Side-chain changes in a nanobody designed against a plant dynein light chain

Target, a dynein light chain from Pentapetalae (possibly one domain of it): MLTVRILAADMPGFMQAHAFRCARTTLDSLEKFSSKHMAFNLKKEFDKGYGPAWHCIVGSSFGSFVTHSTGCFLYFSMDKLYILLFKTKVRSNAPH

Starting nanobody: EVQLVESGGGLVQAGGSLRLSCVASGISISGHRMAWYRQPPGNERDWVATIHDDESVYADSVKGRFTVSRDNAKNTLYLQMNSLEPEDTATYYCWDRENDIWGQGTLVTVSS

A model of the two together, with the target as the first chain:
């Protein structure tokens, strides 16, 4: 059984639950684990559900220090995986 | 049949306010993650706000001006839009995330 541990959070509870389900579903669906695939799934789901720009880092050992939008930061572990998920503002000076 | 129907769109001058409604039929929206999206003319659909129970989160471009709310007794989702700007001009859609159902949209035009 994989235990989720919240290491740091600035995020509403329903969004945290969404991240945990997405990560668990990704692990359950993979015959061979890919940290890149998990990061992609989390980013994709959060961009869809809460607008861009989300970023996700998945690994067993890394340092990080990031600036994030208020209420849009989650750092958690699931077994030996560490998952950092956060949102930043999209620059609005690009044409279209 | 299950459907979401938006209403309340229209023409409003910059600085004005509108309240959008999204009425659900055939399902209850109680306990669902409900969202508002908007599609400006000629552009992709952008996320506006999400509400779950009494928690809500907003796109940075609308924080402090827009408020999402729900009335479970009326099975209705609302978007109160204040201090409207021409850049808010778009077709506004509601979305029920649990059922992956979209409304048909209501047009908001903000004139300068």
């Amino acid at each position: 059984m994989l235990t989720v541990r919240i290491l740091a959070a600035d995020m509403p509870g329903f969004m945290q639950a969404h991240a945990f389900r997405c990560a668990r579903t990704t692990l359950d669906s993979l015959e061979k684990f890919s940290s890149k695939h998990m990061a992609f799934n989390l980013k994709k789901e959060f961009d869809k559900g809460y607008g861009p720009a989300w970023h996700c880092i998945v690994g067993s050992s890394f340092g990080s220090f990031v600036t994030h939008s208020t209420g849009c930061f989650l750092y958690f572990s699931m077994d030996k995986l560490y998952i950092l998920l956060f949102k930043t503002k999209v620059r609005s000076n690009a044409p279209h | 049949e299950v459907q979401l129907v938006e209403s309340g769109g229209g023409l409003v001058q910059a600085g004005g306010s509108l309240r959008l409604s999204c009425v659900a039929s055939g399902i209850s929206i109680s306990g669902h993650r409900m969202a508002w999206y908007r599609q400006p003319p000629g552009n992709e659909r952008d996320w506006v706000a999400t509400i779950h129970d009494d928690e809500s989160v907003y796109a940075d471009s609308v924080k402090g001006r827009f408020t999402v709310s729900r009335d479970n007794a009326k099975n209705t989702l609302y978007l109160q839009m204040n201090s409207l700007e021409p850049e808010d001009t778009a077709t506004y859609y509601c979305w029920d995330r649990e059922n992956d159902i979209w409304g048909q949209g209501t047009l908001v035009t903000v004139s300068s």

The site centres on the target's helical residues Phe14, Met15, His18 and Asp47 to Tyr50, bordered by Pro12, Gly51, Pro52, Cys72, Lys87 and Lys89. Numbering is sequential along each chain and follows no antibody scheme. All structures and effects on binding are a model's predictions, plausible at best, and none has been measured.

The starting design is the first incumbent, the best design so far, from which each candidate is made and against which it is judged. Its Arg33 in CDR1 and Thr50, His52 and Glu55 in CDR2 surround the target's Phe14. Its framework Tyr37 hydrogen-bonds to the backbone of target Lys48, and its Trp47 rests on target Tyr50 and Gly51.

The first candidate has asparagine in place of Arg33, leucine in place of Thr50 and lysine in place of Glu55, and it ranks worse. All three original residues lie against the target's Phe14, so much of that ring's surroundings is altered at once. The model cannot place this candidate reliably, and no single change can be blamed.

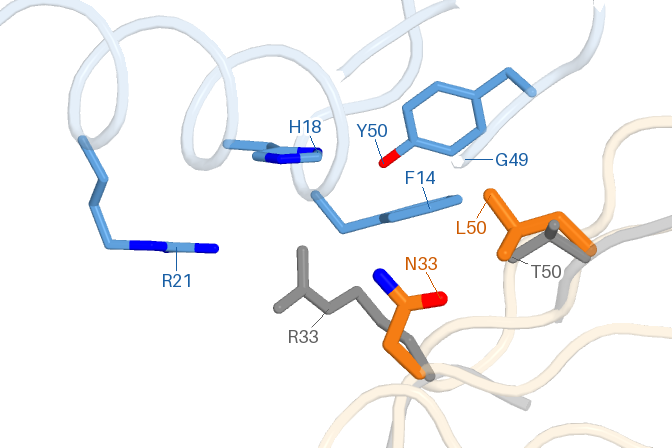
Leu50 and Asn33, laid onto the incumbent's pose near target Phe14, Arg21 and Tyr50, with old side chains gray, new ones orange and target residues blue. Only one of the repeated predictions is pictured each time, with dashes for its possible hydrogen bonds; only those that persist from model to model count as bonds in the text.

With aspartate in place of Thr50, alanine in place of Val57 and glutamate in place of the CDR3 residue Trp95, predicted binding is reduced. The old side chains meet target Phe14 and Tyr50, meet Met15, and graze Lys48, respectively. No dependable pose emerges, but adding charge and removing nonpolar surface may both suit this largely hydrophobic patch poorly.

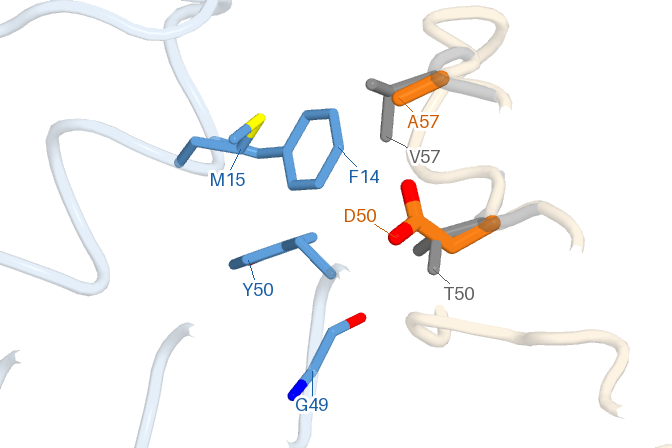
Ala57 and Asp50, superimposed on the incumbent's pose beside target Phe14, Met15 and Tyr50.

Glycine in place of Arg33 is predicted to be helpful. The arginine lies on target Phe14 but brings its positive charge close to target Arg21, whereas glycine makes no lasting contact. The binder's Asp100 gains a salt bridge to target Lys48, and its Arg97 gives up one with target Glu45 to settle on His18. Binder Thr50 leaves target Phe14, and binder Asp60 leaves Lys89. Because Arg97 now approaches target Arg21 in turn, relief of repulsion is at most a partial explanation, and removing bulk may allow a better fit. This candidate becomes the incumbent.

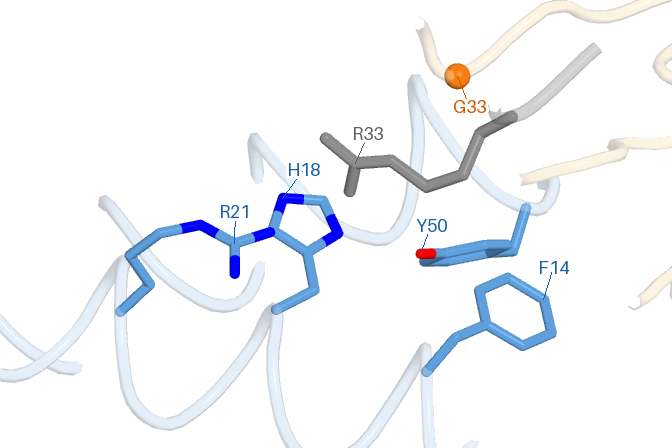
Glycine replacing Arg33, with target Phe14, His18, Arg21 and Tyr50.

Alanine in place of Thr50, glycine in place of Arg97 and asparagine in place of Asp100 are together expected to hurt badly. In the incumbent, Thr50 hydrogen-bonds to the backbone of target Gly49, Arg97 does so to target His18 and Tyr50, and Asp100 pairs with target Lys48. The changes remove the groups suited to these polar links, and the placement becomes uncertain.

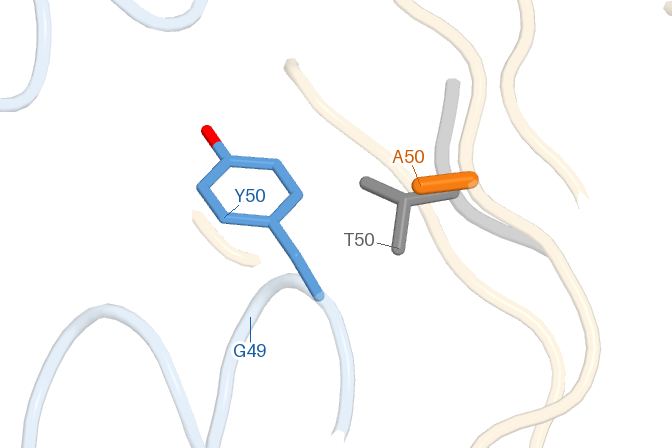
Alanine replacing Thr50, next to target Gly49 and Tyr50.

The next candidate carries glutamine in place of Ser56, tryptophan in place of Val57 and phenylalanine in place of Asp100. It ranks far worse. Ser56 only brushes target Phe14, but Val57 nestles among target Phe14, Met15 and Tyr50, where an indole may be too large. Phenylalanine also cannot keep the salt bridge. With no trustworthy pose, both explanations are inferences.

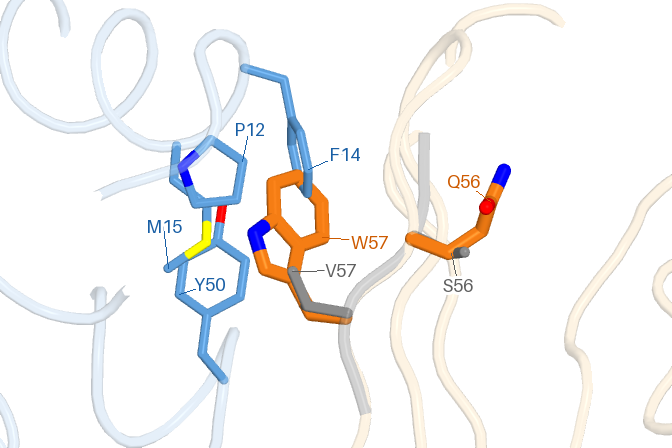
Trp57 and Gln56, overlaid on the incumbent's pose near target Pro12, Phe14, Met15 and Tyr50.

Predicted binding is greatly reduced by tryptophan in place of Glu55, aspartate in place of Ser56 and asparagine in place of Asp100. Two neighbours of target Phe14 change while the charge that pairs with target Lys48 disappears. The model settles on no clear arrangement, so the tryptophan cannot be judged separately.

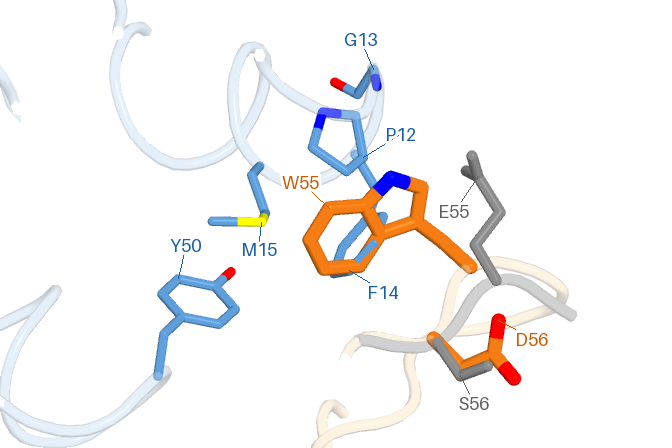
Trp55 and Asp56, set onto the incumbent's pose beside target Pro12, Phe14 and Met15.

Phenylalanine in place of His52, leucine in place of Ser56 and alanine in place of Arg97 are predicted to be very harmful as a set. His52 sits against target Phe14, and phenylalanine keeps a ring there but loses its polarity. Alanine cannot make the arginine's hydrogen bonds to target His18 and Tyr50. The pose is too uncertain to show which difference matters.

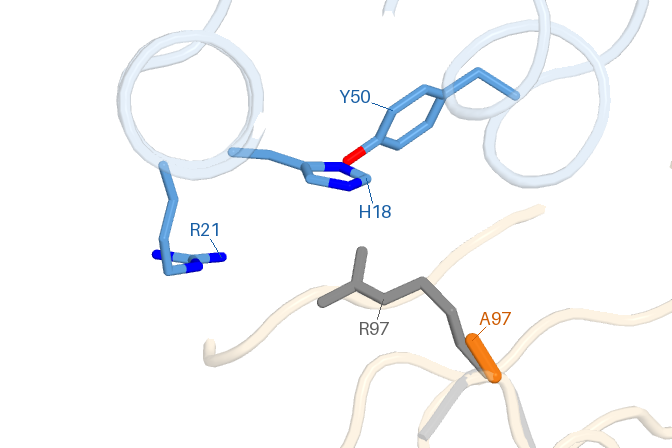
Alanine replacing Arg97, laid onto the incumbent's pose with target His18, Arg21 and Tyr50.

A candidate with leucine in place of Thr50, methionine in place of Trp95 and glutamine in place of Arg97 ranks much worse. The incumbent's Trp95 covers target Lys48 and Gly49, and its Thr50 bonds to the backbone of that same glycine. Losing both a broad ring and a hydroxyl could loosen the hold on this stretch, although no reliable complex is available to confirm it.

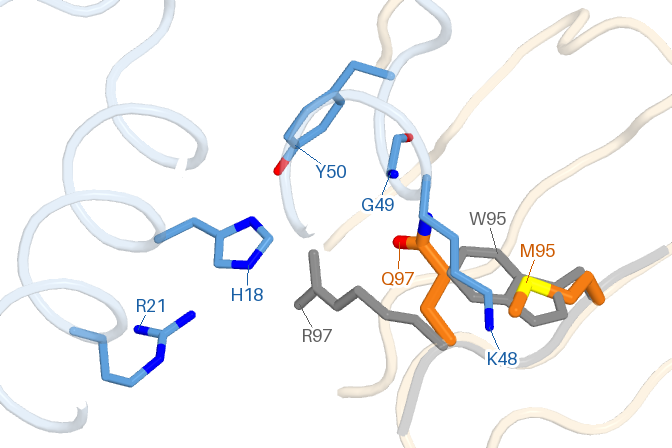
Gln97 and Met95, superimposed on the incumbent's pose near target His18, Lys48, Gly49 and Tyr50.

Glycine in place of Thr50, methionine in place of Glu55 and arginine in place of Val57 are expected to hurt considerably. The binder's position 50 loses its hydroxyl, and a long, charged side chain replaces the valine among target Phe14, Met15 and Tyr50. Either could outweigh whatever methionine offers beside Phe14, but the model finds no convincing placement.

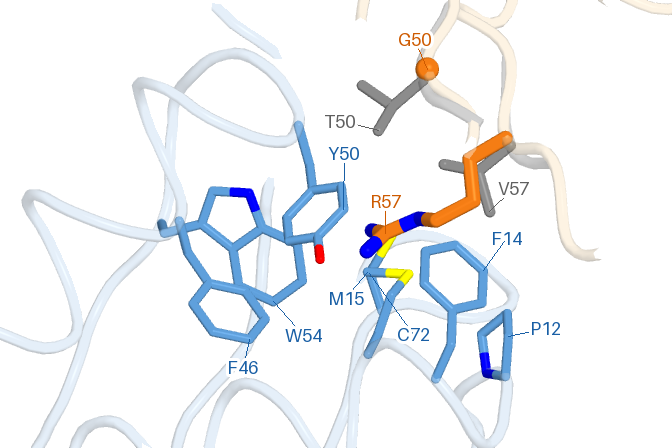
Arg57 and Gly50, overlaid on the incumbent's pose among target Phe14, Met15, Tyr50 and Cys72.

Isoleucine in place of Val57, alone, is predicted to be harmful. Valine touches target Phe14, Met15 and Tyr50, whereas isoleucine keeps only Met15. Binder Thr50 and Asp60 regain target Phe14 and Lys89, and binder Glu55 bonds to the backbone of target Gly13, yet these gains do not compensate. In this setting, one extra carbon seems enough to shift the fit.

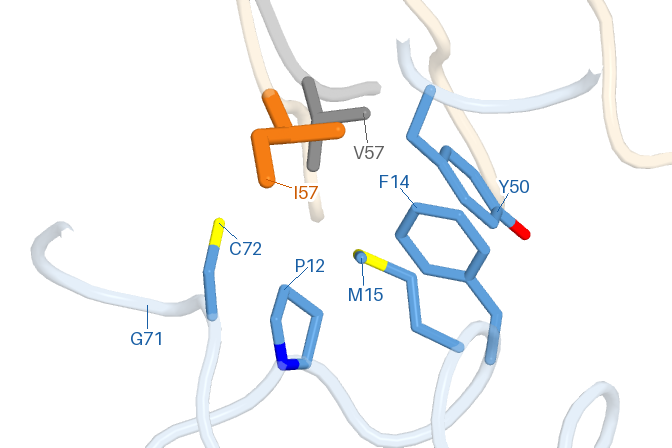
Isoleucine replacing Val57, with target Phe14, Met15 and Tyr50.

With isoleucine in place of Ser56, leucine in place of Val57 and glycine in place of Asp100, predicted binding is sharply reduced. Two CDR2 side chains grow near target Phe14, and the acidic partner of target Lys48 is gone. The resulting pose is unreliable, leaving their shares of the loss unknown.

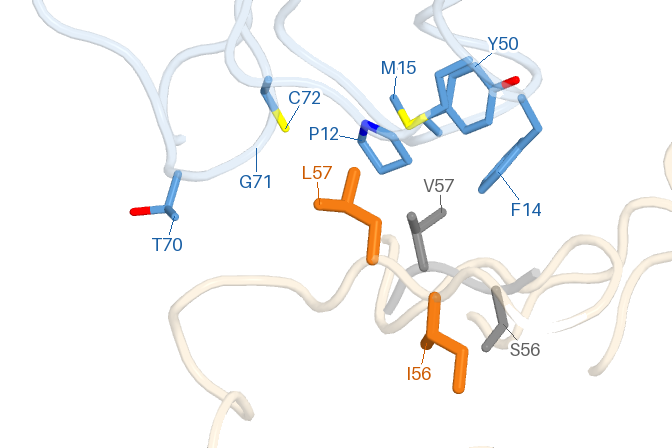
Leu57 and Ile56 near target Pro12, Phe14, Met15 and Tyr50.

Proline in place of Ser56, phenylalanine in place of Val57 and lysine in place of Arg97 give a candidate that ranks far worse. Proline restricts the backbone, phenylalanine may crowd the valine's niche by target Met15, and lysine has fewer ways than arginine to bond with target His18 and Tyr50. These remain possibilities, since the complex is poorly defined.

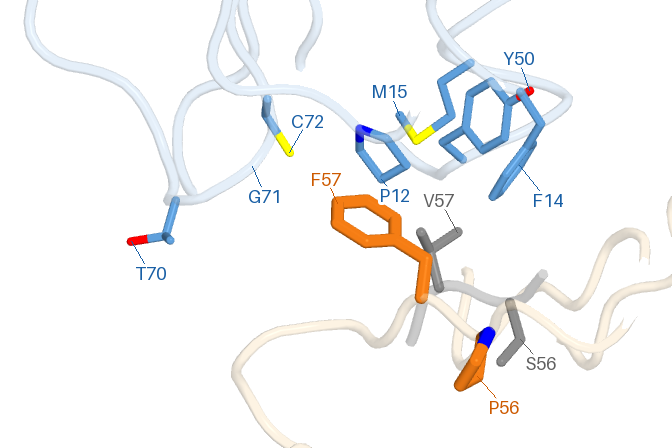
Phe57 and Pro56 beside target Pro12, Phe14, Met15 and Tyr50.

Serine in place of Asp100 is expected to hurt. The salt bridge to target Lys48 disappears, and the short, neutral serine finds no steady partner. This isolated change suggests that the charge pair is useful, and its loss may have contributed in the earlier candidates that replaced Asp100.

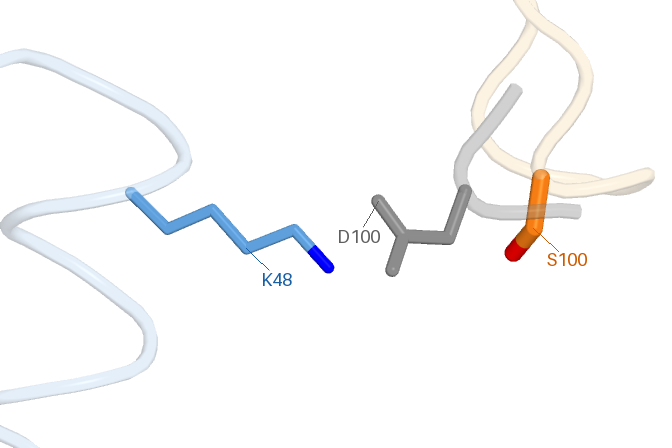
Serine replacing Asp100, with target Lys48.

Leucine in place of Gly33, serine in place of Thr50 and phenylalanine in place of Glu55 greatly improve predicted binding. Leucine reaches target Gly49 and Tyr50, which glycine did not, without bringing back a positive charge. Serine gives up packing against target Tyr50 but keeps the hydrogen bond to the Gly49 backbone. Phenylalanine spreads over target Pro12, Phe14 and Met15, where glutamate met only Phe14.

Elsewhere, binder Trp47 loses a hydrogen bond to target Gly49 and gains contact with Pro52, binder Val57 leaves target Met15, and binder Arg97 recovers its salt bridge to target Glu45. Better nonpolar coverage is a plausible cause, though the credit cannot be divided. All three changes pass into the new incumbent.

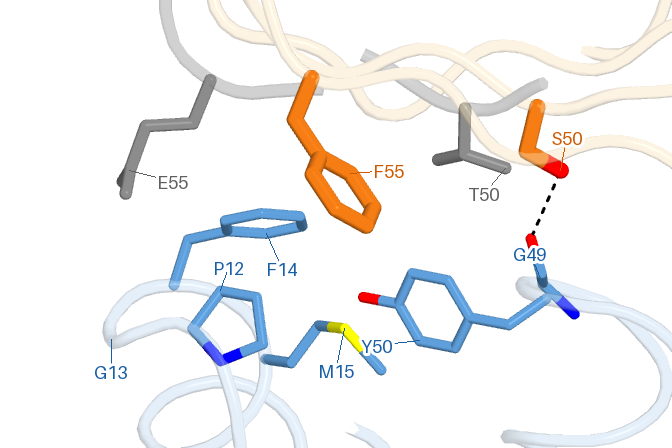
Phe55 and Ser50, with target Pro12, Phe14, Met15, Gly49 and Tyr50.

The following candidate has isoleucine in place of Ser30, isoleucine in place of Val57 and alanine in place of Arg97, and it ranks better. Position 30, in CDR1, has no steady contact before or after. Ile57 lightly touches target Tyr50, Cys72 and Lys87, where valine grazed only Tyr50. Alanine gives up the arginine's links to target His18 and Glu45, so the contacts do not readily explain the gain. Ile57 and Ala97 both appeared in poorer candidates, which suggests that their effects depend on the accompanying residues. The three changes are carried forward.

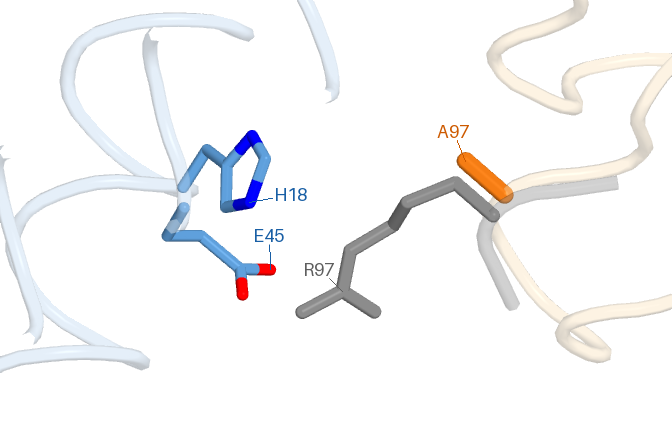
Alanine replacing Arg97, near target His18 and Glu45.

Methionine in place of His52 reduces predicted binding. Both side chains lie against target Phe14, so the contacts leave the loss unexplained. A flat, rigid ring may simply fit there better than a flexible chain. The incumbent keeps its histidine.

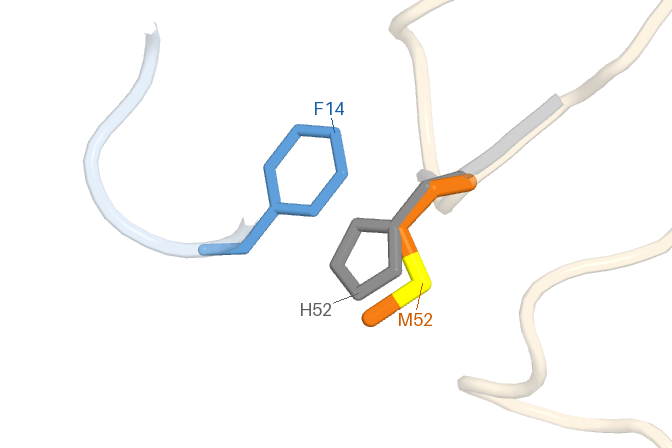
Methionine replacing His52, against target Phe14.

The best design overall therefore carries Ile30, Leu33, Ser50, Phe55, Ile57 and Ala97. It ranks far better than the start, and its interface is predicted with confidence.

Final nanobody: EVQLVESGGGLVQAGGSLRLSCVASGISIIGHLMAWYRQPPGNERDWVASIHDDFSIYADSVKGRFTVSRDNAKNTLYLQMNSLEPEDTATYYCWDAENDIWGQGTLVTVSS

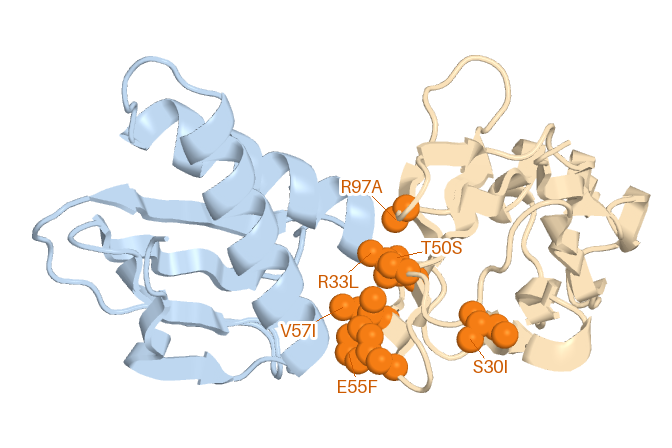
The whole final complex, with the target pale blue, the binder pale orange and side chains that differ from the start as orange spheres.

On this target, the predictions favor covering two neighbouring patches. The target's Pro12, Phe14 and Met15 are served by the binder's Phe55, with His52 also against Phe14. The stretch from target Lys48 to Pro52 takes nonpolar packing from binder Leu33, Trp47 and Trp95, backbone hydrogen bonds from Tyr37 and a small hydroxyl-bearing residue at binder position 50, and a salt bridge from Asp100. Binder position 57 appears to suit valine or isoleucine, depending on its neighbours, and Arg97 is dispensable in the final setting.

The predictions argue against arginine at binder position 33, methionine at 52 and loss of the acid at 100. Candidates with no hydroxyl at binder position 50, or with aromatic or charged residues at 57, also fare poorly, although always in combination with other changes.